# A minibinder against PTS sugar transporter subunit IIB

The starting design is an 82-residue minibinder that lays its second and third helices against a largely helical patch of its target, PTS sugar transporter subunit IIB. All structures and binding effects here are computed, not measured at the bench.

Target sequence: MYILLCCAAGMSTSMVVRKMQEEAMKQGKDYKIKAVDSELVKLEIKNADVVLIGPQVKYLFPAVQFLAKSYDIPVAIIEQRDYGMCDGLKVLKQAEQLVLA

Starting design: SIAKAFLGKFKGMPRVRNILRILGHEIKEYFEDDEDEARKGAKASLKMIADENGLSFSKLAPYLDDFIKYILALRPGDDDDN

A model of the two together, with the target as the first chain:
Amino acid sequence: MYILLCCAAGMSTSMVVRKMQEEAMKQGKDYKIKAVDSELVKLEIKNADVVLIGPQVKYLFPAVQFLAKSYDIPVAIIEQRDYGMCDGLKVLKQAEQLVLA
Amino acid sequence: SIAKAFLGKFKGMPRVRNILRILGHEIKEYFEDDEDEARKGAKASLKMIADENGLSFSKLAPYLDDFIKYILALRPGDDDDN
């Protein structure tokens, strides 16, 4: 599963991704988890299974969702509480639930 | 109506008009009366629309304020087409 995060650049984004990767590894799941900024999302989205949008860039949701529709890829905004706490498990579960729905 | 006036500007570009209508309704539904987020979303949407239709953003950028007025005038859940 390829999880694409569209977030503002910074240490919080890097930490969320790292914590998600750690949780996937603990669960024996071989996931690709990558964060990109808004200018790169269109280049990566065709290969993604799910897109998560950082709460700081939630204004991107309508455009990203429209683009993702042609690839039948689910899109959601990361819960602000989970992003702020860098809760890799909850963010990972959000991504998995979107793919399985 | 504001919707008719705005969408009418794109009679010659029906693909662009339809995408503007769809994204306008989605921006309104998600952000409702949050004008700051709606403006950011509208700008991002115009950039995406231009790219998807082989247009430079400079061709759509002059319509940004009108697009925002269109979005803010919508009611959540309104169906102004069909």

Along binder helix 2, I19, I22, L23 and I27 cover the target's P62 and F66, while Y30 and F31 reach its K58–P62 stretch. From helix 3, E37 and K40 meet target Y59, M48 rests on target F66, and D51 pairs with target K42. Each trial makes replacements in the incumbent, the best design so far, and is judged against it.

## Around target Y59 and P62

Trial 1 is E26F+E37I+S45W. Binder E26 grazes target P62 and Q65, S45 grazes target A63, and E37 lies against target K58 while hydrogen bonding to the backbone of target Y59. The variant ranks far lower, and the model cannot place it reliably. The lost hydrogen bond or the added bulk could be responsible.

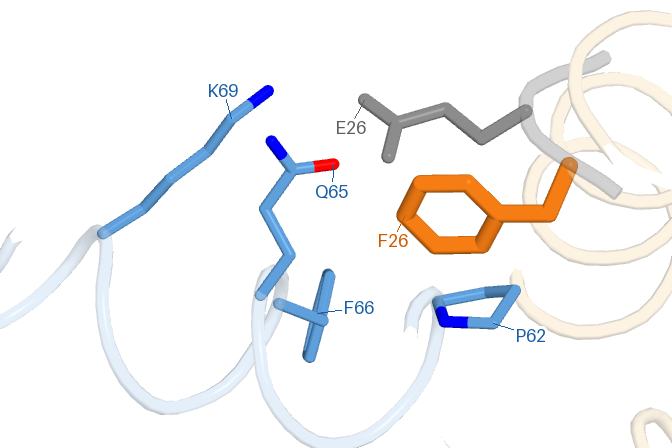
E26F beside target P62, Q65, F66 and K69, with the old side chain gray, the new one orange and target residues blue. These views use one predicted model apiece and draw its polar contacts as dashes; the text follows the consensus of the predictions, so the two can differ.

Trial 2, G41N, adds a side chain where helix 3 just brushes target Y59. It is predicted to bind far worse, with no dependable docking. The helix probably passes too close to the target here to accommodate asparagine.

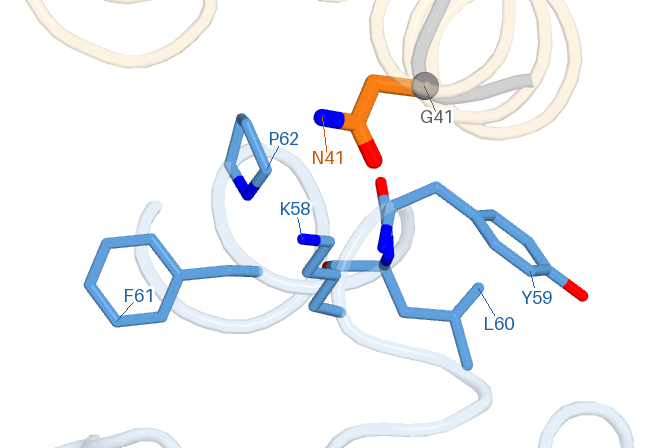
G41N overlaid on the earlier pose, with target K58 through P62.

Trial 3, E26Q, removes the charge from the glutamate skirting target P62 and Q65. The ranking hardly moves, and the starting design stays. Q26 still grazes target P62, so the charge seems to matter little.

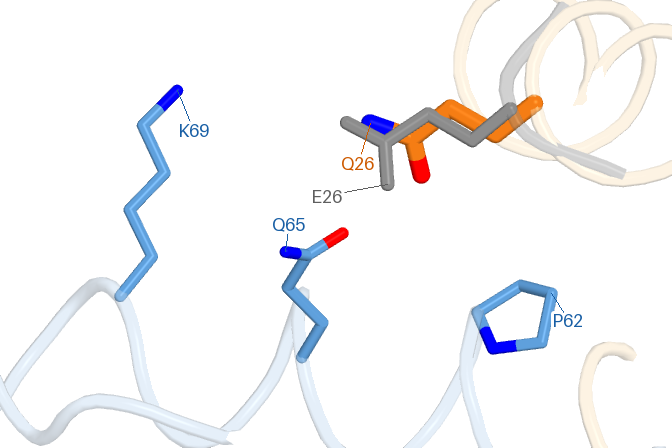
E26Q with target P62, Q65 and K69.

## The edge at target K42

Trial 4, D51Y, replaces the aspartate that forms a salt bridge with target K42. The modelled interface improves, making this the incumbent. Y51 lies against target K42 and L43, and salt bridges appear from binder E26 to target K69 and from binder K47 to target E39. A ring covering the lysine's aliphatic stem and a leucine plausibly offers more than an exposed ion pair.

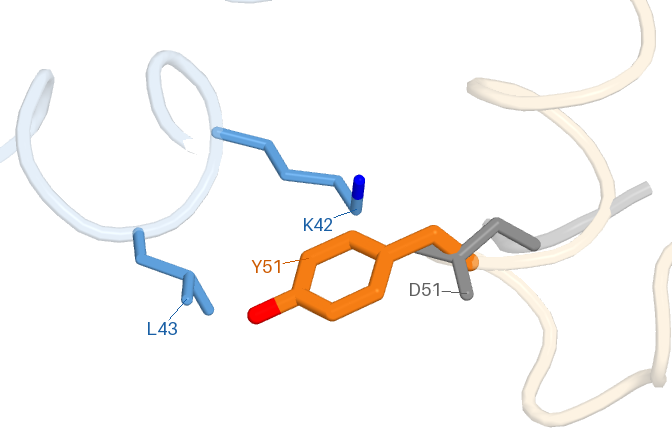
D51Y with target K42 and L43.

## Across both binder helices

Trial 5 is Y30V+K40V+S45V. Binder Y30 contacts target F61 and I77, K40 leans on target Y59, and S45 is marginally in reach of target A63. By the model, this variant is far less likely to bind. No clear binding mode emerges, perhaps because valine shortens two contacting side chains and is also a poor helix former.

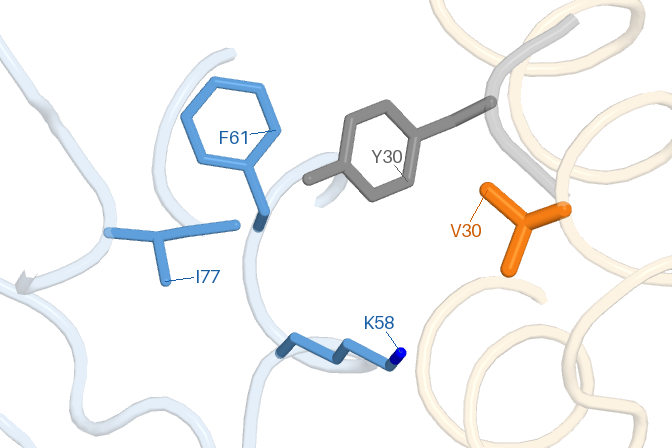
Y30V overlaid on the earlier pose, with target K58, F61 and I77.

Trial 6, I19F+G41I+E52F, alters the isoleucine on target F66 and the residues lightly touching target Y59 and L67, respectively. It ranks far lower and has no trustworthy placement. Crowding at binder position 41 would agree with G41N, though either phenylalanine may contribute.

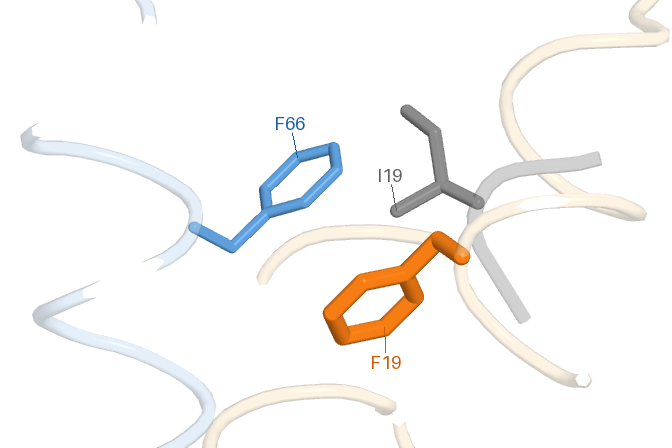
I19F overlaid on the earlier pose, with target F66.

In trial 7, I22K+I27V, the original isoleucines sit on target F66 and P62, respectively. Predicted binding is about the same, and the incumbent stays. V27 keeps its contact, while K22 comes near the like-charged target K69, which loses its salt bridge to binder E26. This edge appears forgiving, perhaps because solvent screens the charges.

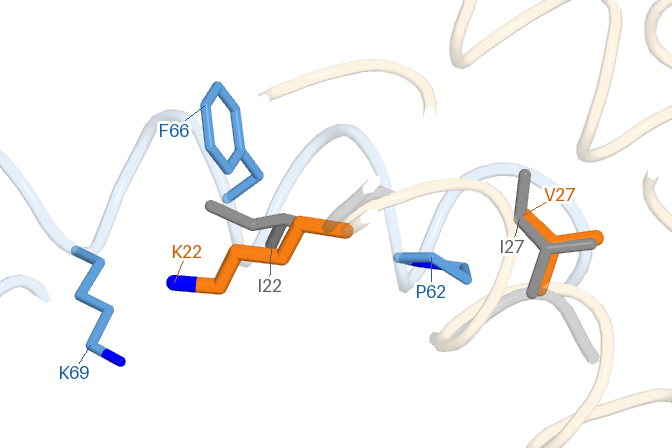
I27V and I22K with target P62, F66 and K69.

## Helix 3 against target Y59

Trial 8, G41S, returns to the glycine that brushes target Y59. The result is a better predicted binder and is carried forward. S41 nestles against that tyrosine and hydrogen bonds to its backbone. Serine seems small enough to fit where asparagine does not, with a hydroxyl that spans the gap.

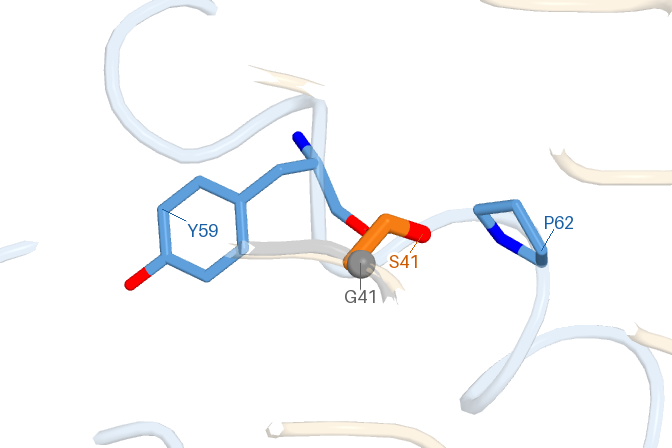
G41S with target Y59 and P62.

Trial 9, S41F, exchanges that serine and its hydrogen bond to target Y59 for an aromatic ring. The modelled interface deteriorates sharply, leaving the binder's position uncertain. Every variant with something larger than serine here fares badly, which points to a tight steric limit.

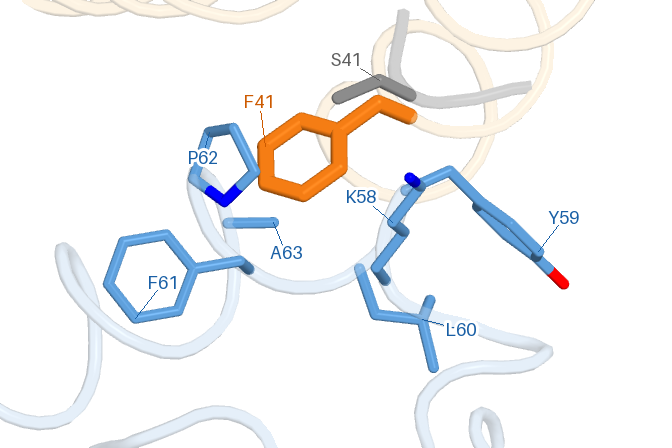
S41F overlaid on the earlier pose, with target K58 through A63.

## The rim around target F61, F66 and L67

Trial 10 is I19Q+E26A+Y30Q. Binder I19 rests on target F66, E26 skims target P62 and Q65, and Y30 touches target F61 and I77. The combination ranks higher and becomes the incumbent. Q19 and Q30 retain target F66 and F61, and A26 still skims target P62. Elsewhere, binder E37 gains contact with target K58, and E52 eases off target L67. Glutamine and alanine both suit helices, which may help, but no single replacement can take the credit.

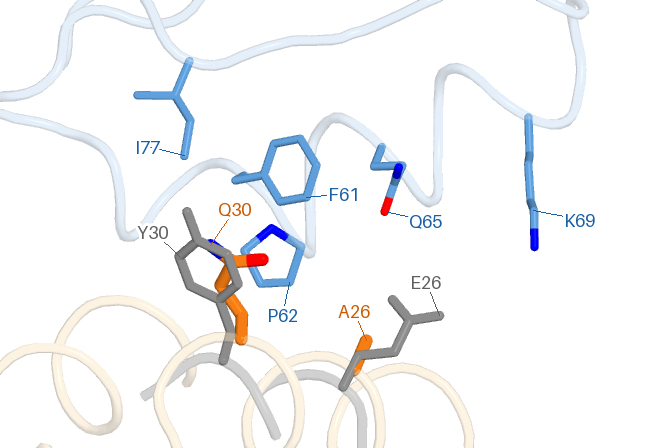
Y30Q and E26A with target F61, P62, Q65, K69 and I77.

Trial 11, E52L, puts a hydrophobic side chain in place of the glutamate at the fringe of target L67. It is predicted to bind worse. L52 reaches target A63, F66 and L67, but the binder shifts. Although helix 2 finds new contacts, its L23, I27 and Q30 lose target F66, P62 and F61, respectively. The local gain apparently fails to repay that rearrangement.

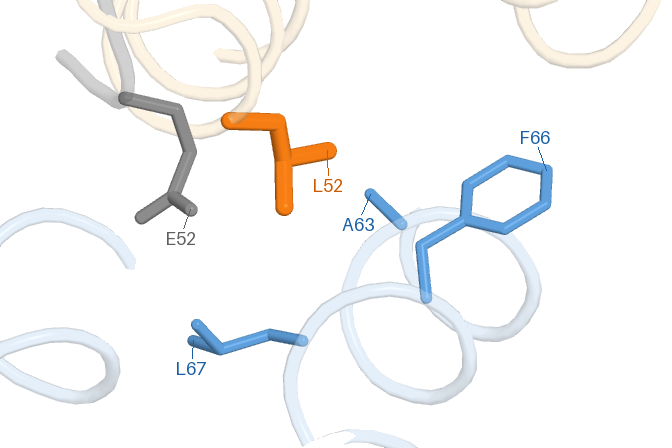
E52L with target A63, F66 and L67.

Trial 12, E29K+E52L, combines the same replacement near target L67 with one at a helix 2 glutamate that has no persistent target contact. This pair ranks higher, and both are carried forward. L52 now lies on target F66, without the earlier losses along helix 2. Only E29K separates this variant from the previous one, yet K29 makes no lasting contact either, so direct contacts do not explain its effect.

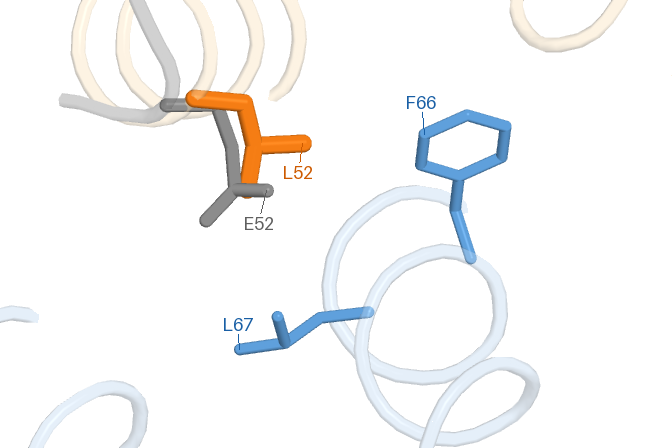
E52L with target F66 and L67.

## The surface from target K58 to A63

Trial 13, F31V, removes a ring that touches target K58, Y59 and P62. The ranking is essentially unchanged, and the incumbent keeps F31. V31 makes no steady contact, but binder Q30 leaves target F61 to meet target P62 and hydrogen bond to the backbone of target K58, which may compensate.

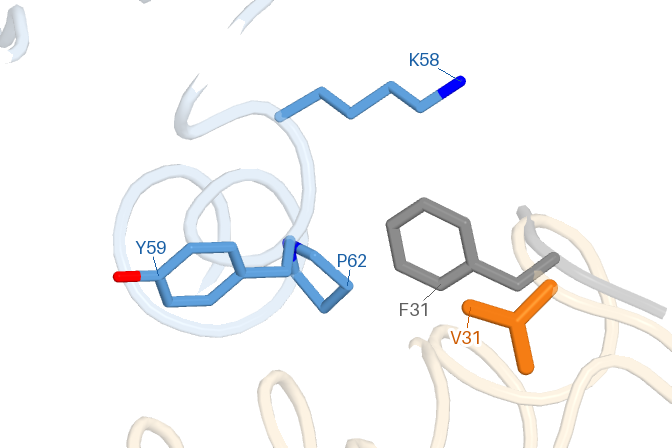
F31V with target K58, Y59 and P62.

Trial 14, F31T+A44I, replaces the same ring along with an alanine resting on target Y59. This is a poorer predicted binder. T31 loses the ring's contacts and I44 touches target Y59 and L60, while binder E37 and M48 lose target K58 and A63, respectively. Since valine is tolerated at position 31, I44 may be propping helix 3 away, although threonine's effect is not isolated.

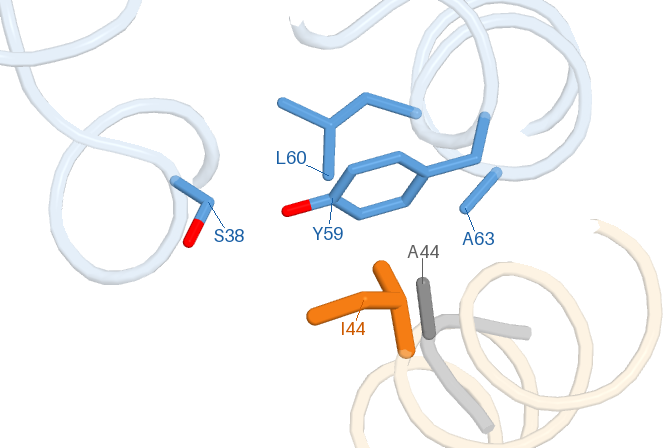
A44I with target S38, Y59, L60 and A63.

Trial 15, F31Y+M48Q, adds a hydroxyl to that ring and replaces the methionine now lying on target A63 and L67. The variant is far less likely to bind, by the model. Yet Y31 hydrogen bonds to the target backbone at K58 and Y59, and Q48 does so at target A63 while losing target L67. Burying polar groups may cost more than those bonds return, though the two replacements cannot be separated.

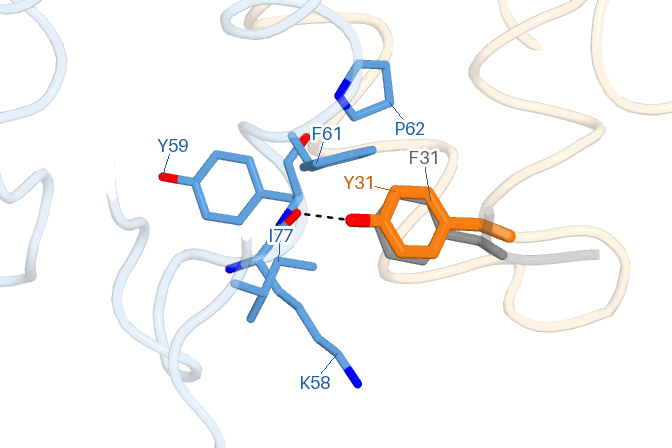
F31Y with target K58, Y59, F61, P62 and I77.

## The hydrophobic patch at target P62 and F66

Trial 16, L23Y, changes the leucine that bridges target P62 and F66. It ranks far lower, and the model finds no convincing complex. Tyrosine is probably too bulky for this central position, and its hydroxyl may lack a partner.

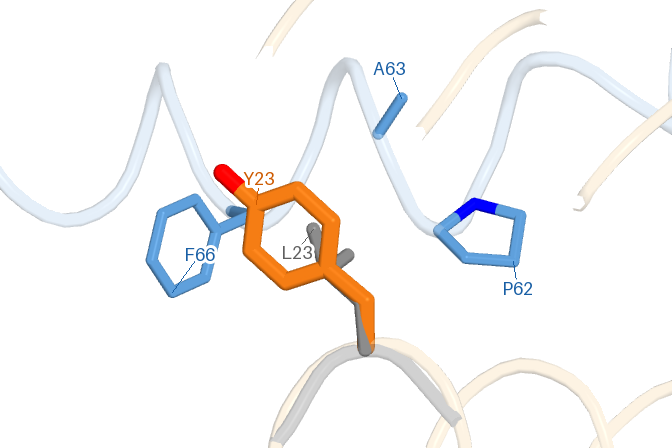
L23Y overlaid on the earlier pose, with target P62, A63 and F66.

Trial 17, L23F+K40R, changes that leucine together with the lysine on target Y59. Predicted binding is far worse. F23 touches target P62, A63 and F66, and R40 stays on target Y59, so the contacts offer no explanation. A poor fit for rings at binder position 23 would agree with L23Y, but arginine may share the blame.

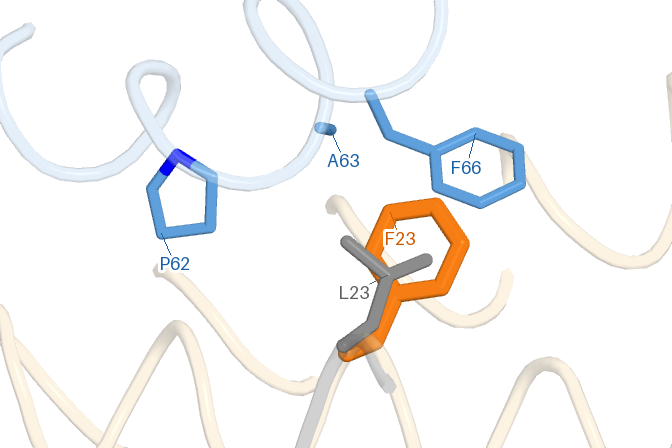
L23F with target P62, A63 and F66.

Trial 18, I22F+L52F, makes aromatic two aliphatic residues that both touch target F66. The modelled interface deteriorates. Both rings keep that contact, and F52 adds target L67, so lost contacts are not the explanation. The larger, stiffer side chains may simply fit less comfortably.

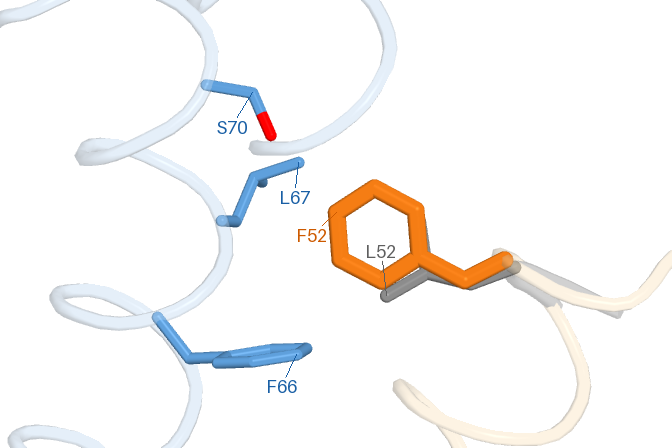
L52F with target F66, L67 and S70.

## The whole interface

The best design is the incumbent from trial 12, I19Q+E26A+E29K+Y30Q+G41S+D51Y+E52L. It ranks far higher than the start, and its interface is predicted with confidence.

Final sequence: SIAKAFLGKFKGMPRVRNQLRILGHAIKKQFEDDEDEARKSAKASLKMIAYLNGLSFSKLAPYLDDFIKYILALRPGDDDDN

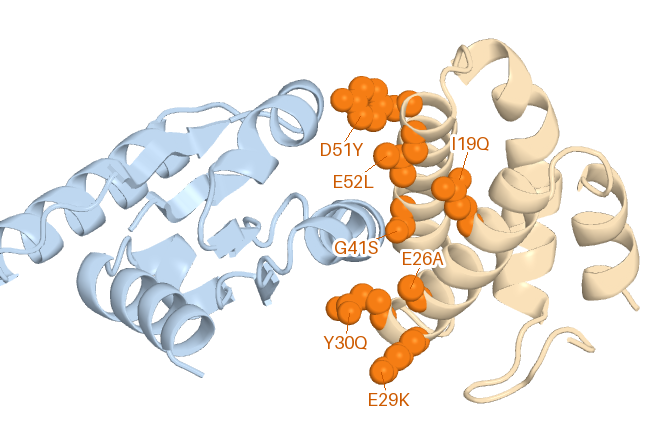
The final complex, with the target pale blue, the binder pale orange and side chains that differ from the start as orange spheres.

The predictions favor mostly aliphatic cover for target P62, A63, F66 and L67. On the binder, that means leucine at 23, isoleucine or valine at 27 and probably methionine at 48. Leucine at 52 is favored only alongside K29. Facing target Y59, they favor a small hydrogen-bonding serine at binder position 41, with E37, K40 and a small A44 retained around it. Against target K42, tyrosine at binder position 51 outranks aspartate.

Binder positions 19, 22, 26, 30 and 31 are more permissive, each accepting a smaller or more polar residue in at least one variant. The clearest things to avoid are side chains larger than serine at 41 and tyrosine at 23. Combined replacements also cast doubt on phenylalanine at 22, 23 or 52, bulk at 44, and a polar residue at 48. On this surface, added contacts and hydrogen bonds alone do not ensure better predicted binding.